Our starting design is an 87-residue helical minibinder, and its target is a DUF2171 domain-containing protein from Nitrososphaerota, possibly a single domain of it.

The target sequence is: MSEPAILNWERVMHKNVRSHDGVDVGTIIADDADTVTIYKGSGREYKLPKTLVEGFNGAEVWLGVTYRELMSYKIQ

The binder begins as: SFLDRAVALWRRTKARTPEAKRLLRRLAPELFERGRFREGRELIAEAARTYAGEPELVVRMWRRVARTAADEDVRYFARRQIDRILQ

Structure prediction before any mutation:
Amino acid sequence: MSEPAILNWERVMHKNVRSHDGVDVGTIIADDADTVTIYKGSGREYKLPKTLVEGFNGAEVWLGVTYRELMSYKIQ
Amino acid sequence: SFLDRAVALWRRTKARTPEAKRLLRRLAPELFERGRFREGRELIAEAARTYAGEPELVVRMWRRVARTAADEDVRYFARRQIDRILQ
Repeated sequence: MSEPAILNWERVMHKNVRSHDGVDVGTIIADDADTVTIYKGSGREYKLPKTLVEGFNGAEVWLGVTYRELMSYKIQ
Repeated sequence: SFLDRAVALWRRTKARTPEAKRLLRRLAPELFERGRFREGRELIAEAARTYAGEPELVVRMWRRVARTAADEDVRYFARRQIDRILQ
């Protein structure tokens, strides 16, 4: 059985998200079983599969994809 | 700082001595402890590329992070990296 990328998703609510290469992606505003929603501002949101999440360090959530790769997952 | 100079030295020399590898294992936990998460990840990834064929070194680097990090989320992240390597 594989372990989830995040130990407790409640702890990540409202935390900042960074791409693998360190670019600010936005803030977590919601999650469901398979996805996480990130608010970037000005009405922009990303709904991303949780499989893209690399981990959490207590302060910020880190994605396993670069910012450029992330653009293929836009929800707008 | 000592940490930054030590990382820079390892990057310049990339020595294959046991001493250099021991240094590397101490440097990574220090970066994570100081909240320099990306730099810690990058150091370990760079070590993996430099010492290709020695996955046990990378496992030992992550194990030291898992043992010494104060933050439980960082410890969890490190254990996950070990599992991914060993699977």

Nothing here is measured experimentally; structures and binding effects alike are computational predictions.

The binder rests on the target through helices 3 and 5. On helix 3, F37 and R38 lie against target W62, while R41 hydrogen-bonds to target H20 and forms a salt bridge with target E54. On helix 5, D73 pairs with target R11, Y76 sits against target I6 and L7, and F77 covers target E54 and G55. Farther along, binder R80 hydrogen-bonds to the target backbone, and binder D83 lies near the similarly charged target E3.

Each trial makes a substitution in the best binder so far, which we will call the incumbent, and is judged against it.

## Trial 1: D71L

With D71L, the binder is predicted to bind the target less readily. Binder D71 sits in a loop and only grazes target N57 and G58, yet the leucine variant cannot be placed reliably on the target. So light a contact hardly explains the loss. Perhaps aspartate helps shape the turn into helix 5, as it often does just ahead of a helix.

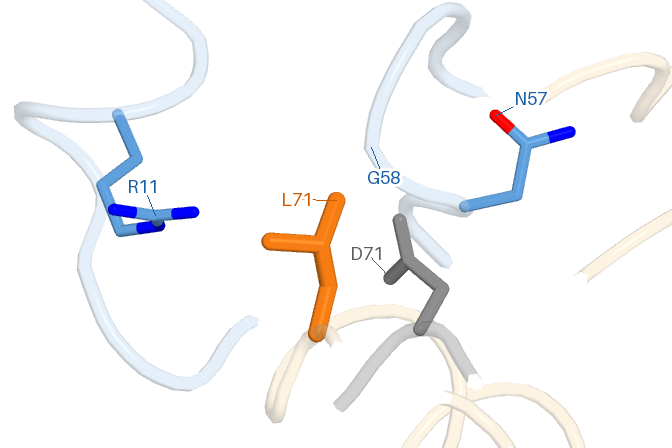
D71L beside target R11, N57 and G58, with the old side chain in gray, the new one in orange and target residues in blue. These views use one predicted model apiece and draw its polar contacts as dashes; a bond that most other predictions lack is treated as absent in the text.

## Trial 2: D73R

D73R is likely a setback for predicted binding. On helix 5, the aspartate forms a salt bridge with target R11 and nestles against target F56, N57 and G58. With arginine, no dependable binding arrangement emerges. We have put a positive charge opposite another, so repulsion is a reasonable suspect, as is the loss of the bridge itself. The starting design remains the incumbent.

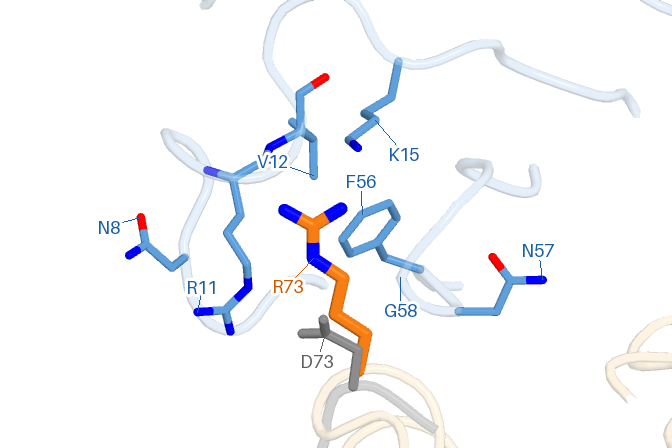
D73R laid onto the earlier design's pose, with target residues including R11, F56, N57 and G58.

## Trial 3: R80V

For the R80V variant, predicted affinity relative to the incumbent rises sharply. The arginine, on helix 5, hydrogen-bonds to the backbone of target P4 and E54 and leans on P4 and A5. Valine keeps only the contact with A5.

Now look at the neighbors. Binder Y76 gains a hydrogen bond to target E3 while leaving target I6, and binder F77 reaches target F56. Binder R38 comes off target D21 and approaches the like charge of target R18. One reading is that a compact side chain lets helix 5 settle more comfortably, which outweighs the hydrogen bonds of a long, flexible arginine. We carry R80V forward.

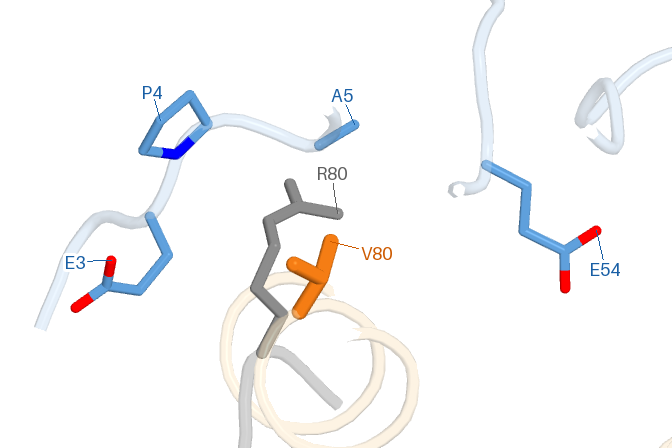
R80V with target E3, P4, A5 and E54.

## Trial 4: D73G

D73G: a much worse binder, by prediction. Glycine has no side chain to pair with target R11 or to rest against target F56, N57 and G58, and the binder's placement becomes uncertain. No positive charge is added this time, which suggests that losing the aspartate is damaging in itself. Glycine may also loosen helix 5.

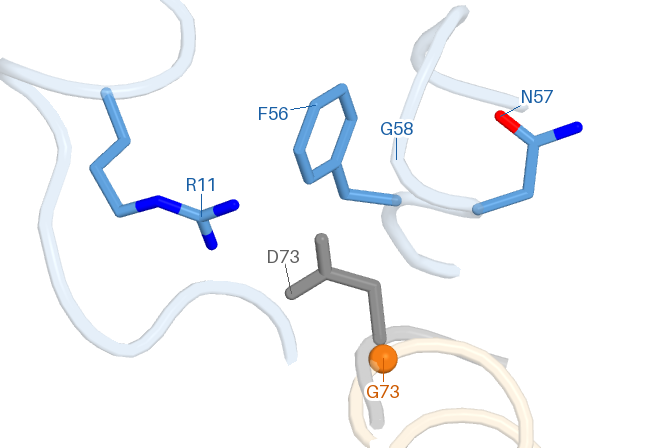
D73G laid onto the earlier design's pose, near target R11, F56, N57 and G58.

## Trial 5: Q81E

With Q81E, modelled affinity is severely compromised. In the incumbent, this helix 5 glutamine hydrogen-bonds to the backbone of target E54. Glutamate holds no lasting contact, and the binder adopts a different pose. The side chains are nearly the same shape, but glutamate lacks the amide's hydrogen-bond donor and brings negative charge toward an acidic residue. Either could account for the loss, and Q81 stays.

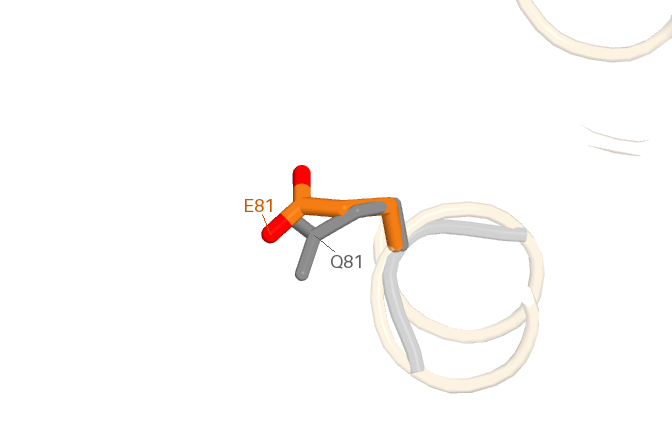
Q81E with the old binder laid onto the new pose, where no target residue is close enough to draw.

## Trial 6: Y76F

Given Y76F, the binder is expected to bind less readily. The tyrosine on helix 5 lies against target E3, P4 and L7, hydrogen-bonding to E3 and to the backbone of P4. Phenylalanine keeps no consistent contact, and the binder shifts. Among other changes, binder R41 loses its bond to the backbone of target H20, and binder D73 trades packing against target N57 for packing against R11. Since only a hydroxyl has been removed, that group probably holds the ring in place.

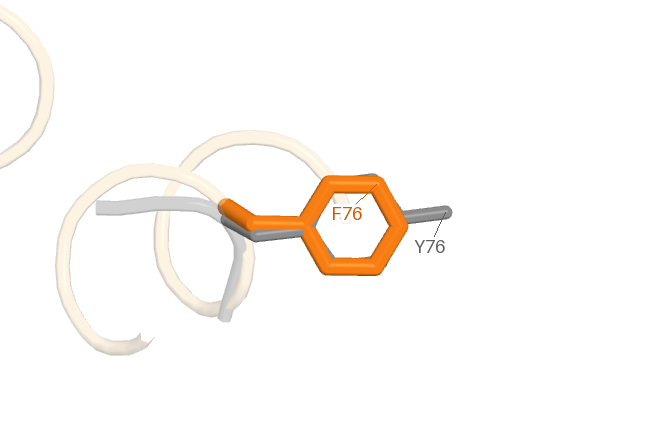
Y76F with the old binder laid onto the new pose and no target residue within drawing range.

## Trial 7: Y76W

Y76W is likely a step backward, according to the prediction. Tryptophan retains none of the tyrosine's contacts with target E3, P4 and L7, and the binder sits differently. It offers a larger ring and a hydrogen-bond donor of its own, but in another geometry, so the site appears to depend on where the polar group falls. The incumbent keeps Y76.

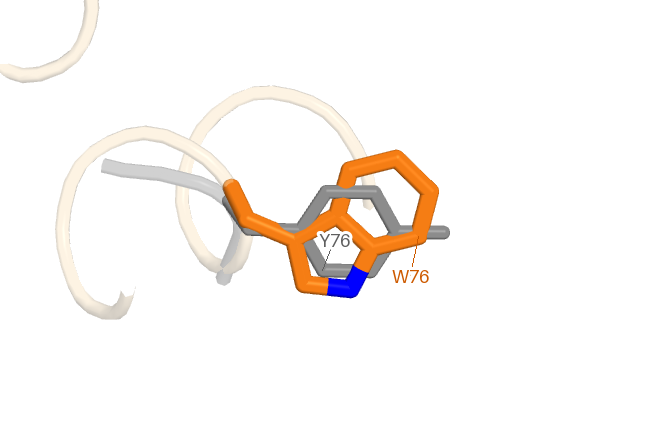
Y76W with the old binder laid onto the new pose, no target residue being near enough to show.

## Trial 8: R41G

For the R41G variant, computed affinity falls steeply against the incumbent. From helix 3, the arginine hydrogen-bonds to both the side chain and backbone of target H20, rests against H20 and W62, and forms a salt bridge with target E54. Glycine removes the side chain behind this network, which plausibly explains why no reliable pose emerges.

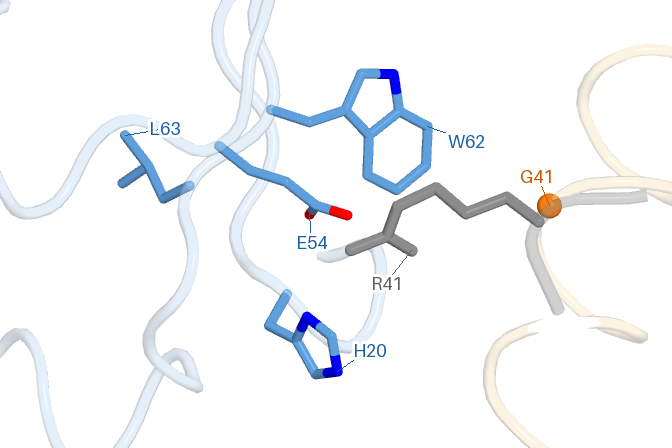
R41G laid onto the earlier design's pose, with target H20, E54, W62 and L63.

## Trial 9: R41L

R41L: a far weaker predicted binder. Again the binder has no well-defined place on the target. Leucine suits a helix and supplies hydrophobic bulk, but it cannot reproduce the hydrogen bonds to target H20 or the bridge to target E54. Taken with glycine, this suggests that the position needs arginine's reach and polar tip. R41 stays.

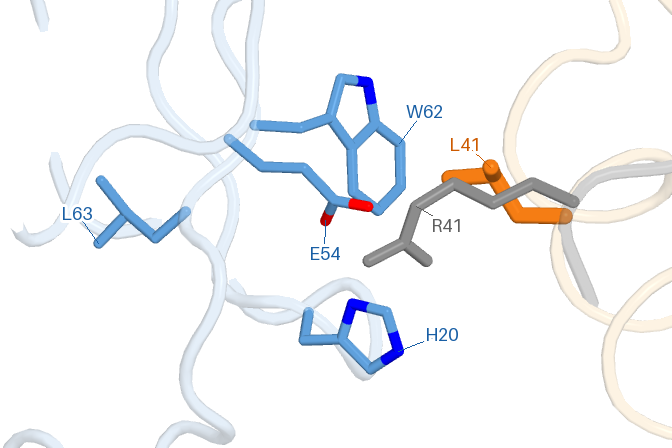
R41L with target H20, E54, W62 and L63.

## Trial 10: A45F

With A45F, predicted affinity is improved. The alanine, a turn along helix 3 from binder R41, makes no sustained contact with the target. Phenylalanine reaches target H20 and E54, the same residues that R41 engages. The ring seems to fill unused space beside that polar network, adding contact surface while leaving the bonds intact. Our incumbent is now R80V+A45F.

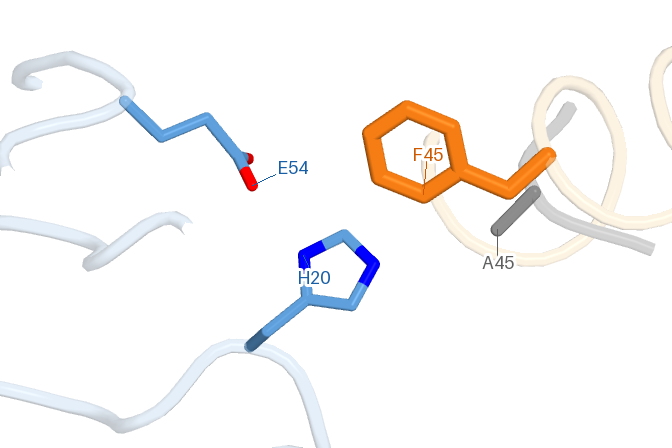
A45F with target H20 and E54.

## Trial 11: D83L

Carrying D83L, the binder is predicted to bind far less readily. In the current incumbent, this aspartate, late in helix 5, touches target S2 and E3 and hydrogen-bonds to the backbone of E3. With leucine, the docking becomes uncertain. A branched, greasy side chain may be a poor match for this polar end of the target chain.

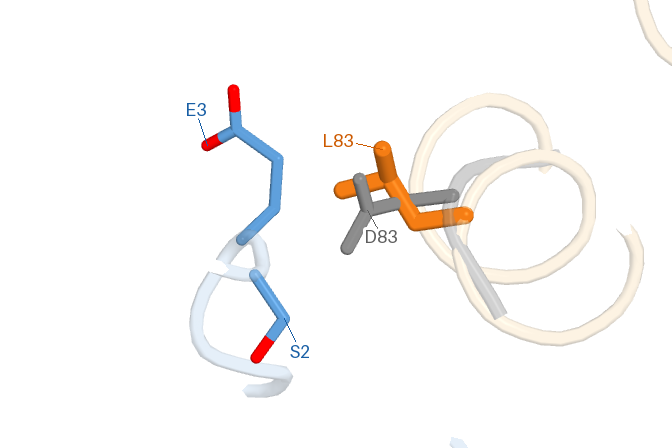
D83L laid onto the earlier design's pose, beside target S2 and E3.

## Trial 12: D83P

D83P is likely a wash for modelled binding. Proline only brushes target S2, giving up the bond to the E3 backbone, and binder Y76 also loses its hydrogen bond to target E3. Meanwhile binder R79 comes against target E3 and binder F77 against target W62, which may compensate.

So the aspartate is replaceable, and its lost contacts alone cannot explain the leucine result. Why a residue that usually disrupts helices fares better than leucine remains unclear. The incumbent keeps D83.

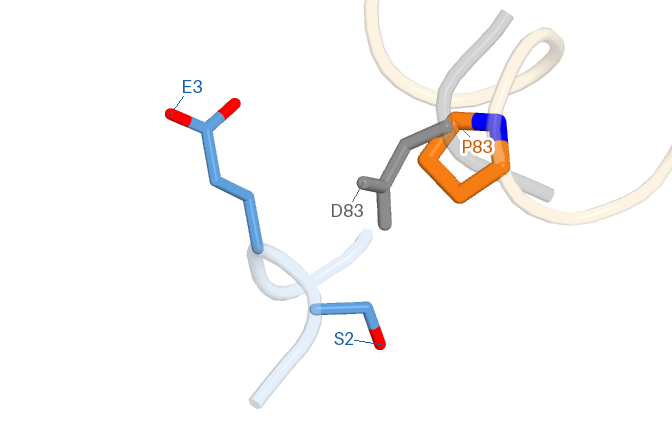
D83P with target S2 and E3.

## Trial 13: F77E

For the F77E variant, expected affinity drops far below the incumbent's. This phenylalanine on helix 5 lies across the target strand at E54, G55 and F56, where the glycine leaves room for a flat ring. The glutamate variant finds no convincing pose. We have probably paid both for removing that cover and for bringing a negative charge near target E54.

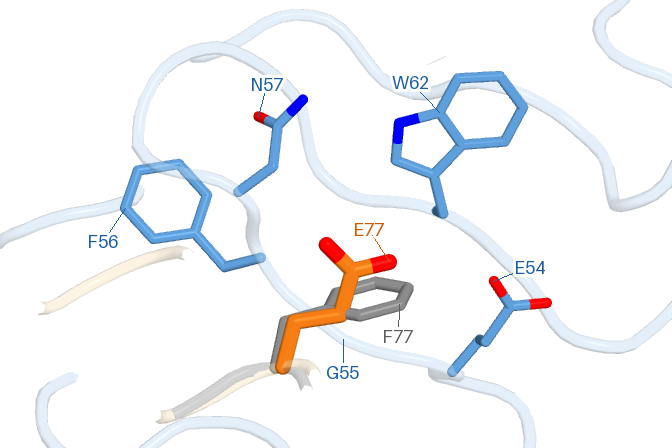
F77E laid onto the earlier design's pose, with target E54, G55, F56, N57 and W62.

## Trial 14: D73F

D73F: a much poorer binder in the computation. A phenyl ring cannot form the salt bridge to target R11 and may crowd target F56, N57 and G58; the binder's position is left unresolved. Arginine, glycine and phenylalanine differ widely in size and charge, yet all lose ground here. The simplest inference is that this site prefers a short, acidic side chain.

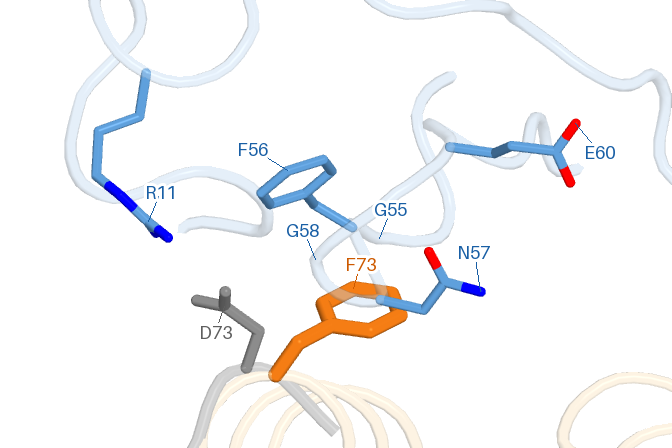
D73F laid onto the earlier design's pose, with target residues including R11, F56, N57 and G58.

## Trial 15: F37Y

With F37Y, predicted affinity is essentially unaltered. The phenylalanine on helix 3 rests against target N57 and W62. Tyrosine instead lies against target G58 and A59 and makes a backbone hydrogen bond with N57. Binder F77 picks up target N57 and binder R38 touches target R18, while binder D73 and V74 let go of N57, and D73 of G58 as well. Gains and losses appear to cancel, and F37 stays.

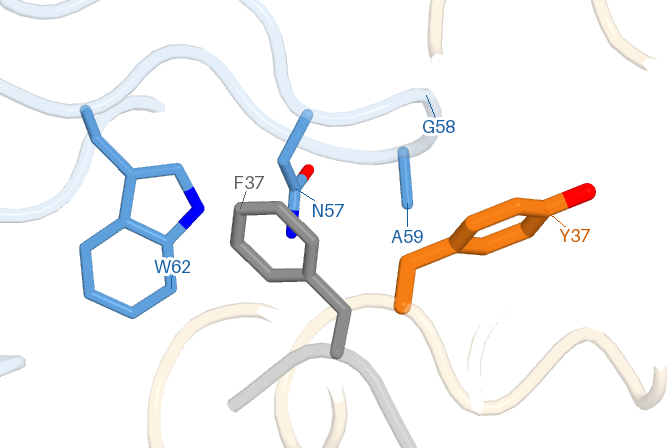
F37Y with target N57, G58, A59 and W62.

## Trial 16: Y76E

With Y76E, the binder is expected to bind much less readily. The tyrosine's hydrogen bonds to target E3 and the P4 backbone disappear, along with its packing against E3 and L7. Glutamate finds no stable partner, and the binder takes a different pose. Repulsion from target E3 may add to the cost of losing tyrosine, which would fit a larger drop than with either aromatic replacement. The incumbent stands.

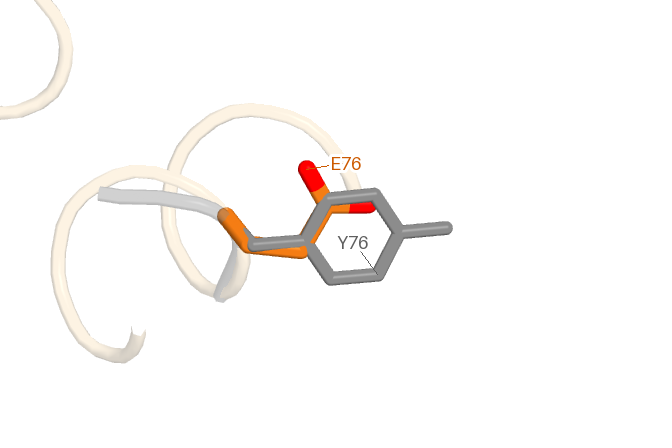
Y76E with the old binder laid onto the new pose and no target residue close enough to appear.

## What the target wants

The best design overall is R80V+A45F, with a confidently modelled interface and far better predicted binding than the start.

Its sequence is: SFLDRAVALWRRTKARTPEAKRLLRRLAPELFERGRFREGRELIFEAARTYAGEPELVVRMWRRVARTAADEDVRYFARVQIDRILQ

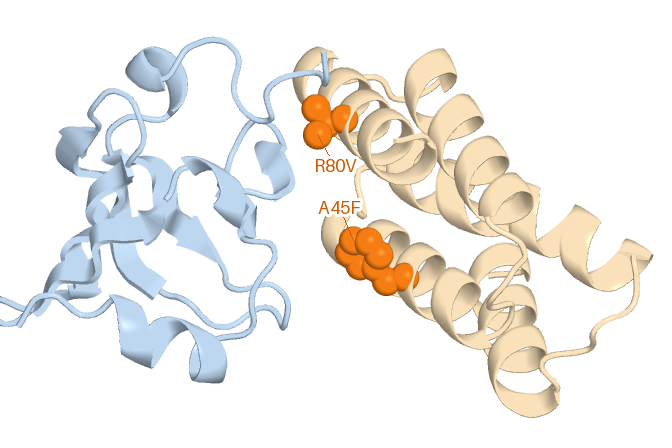
The whole final complex, with the target in pale blue, the binder in pale orange and the side chains changed by R80V+A45F as orange spheres.

So what do we take away? On binder helix 3, the predictions favor arginine at 41 to bond with target H20 and E54, and phenylalanine at 45 to lie against the same residues. Position 37 accepts either phenylalanine or tyrosine.

On binder helix 5, they favor aspartate at 73 opposite target R11, tyrosine with its hydroxyl at 76 by target E3 and P4, and phenylalanine at 77 over the target strand. A compact valine at 80 suits target A5, and a neutral glutamine at 81 suits the backbone of target E54.

They argue against leucine at binder positions 71 and 83, against stripping the charged side chains from 41 and 73, and against other rings at 76. They also strongly disfavor glutamate at 76, 77 or 81, where the binder faces a surface that already carries the negative charges of target E3 and E54.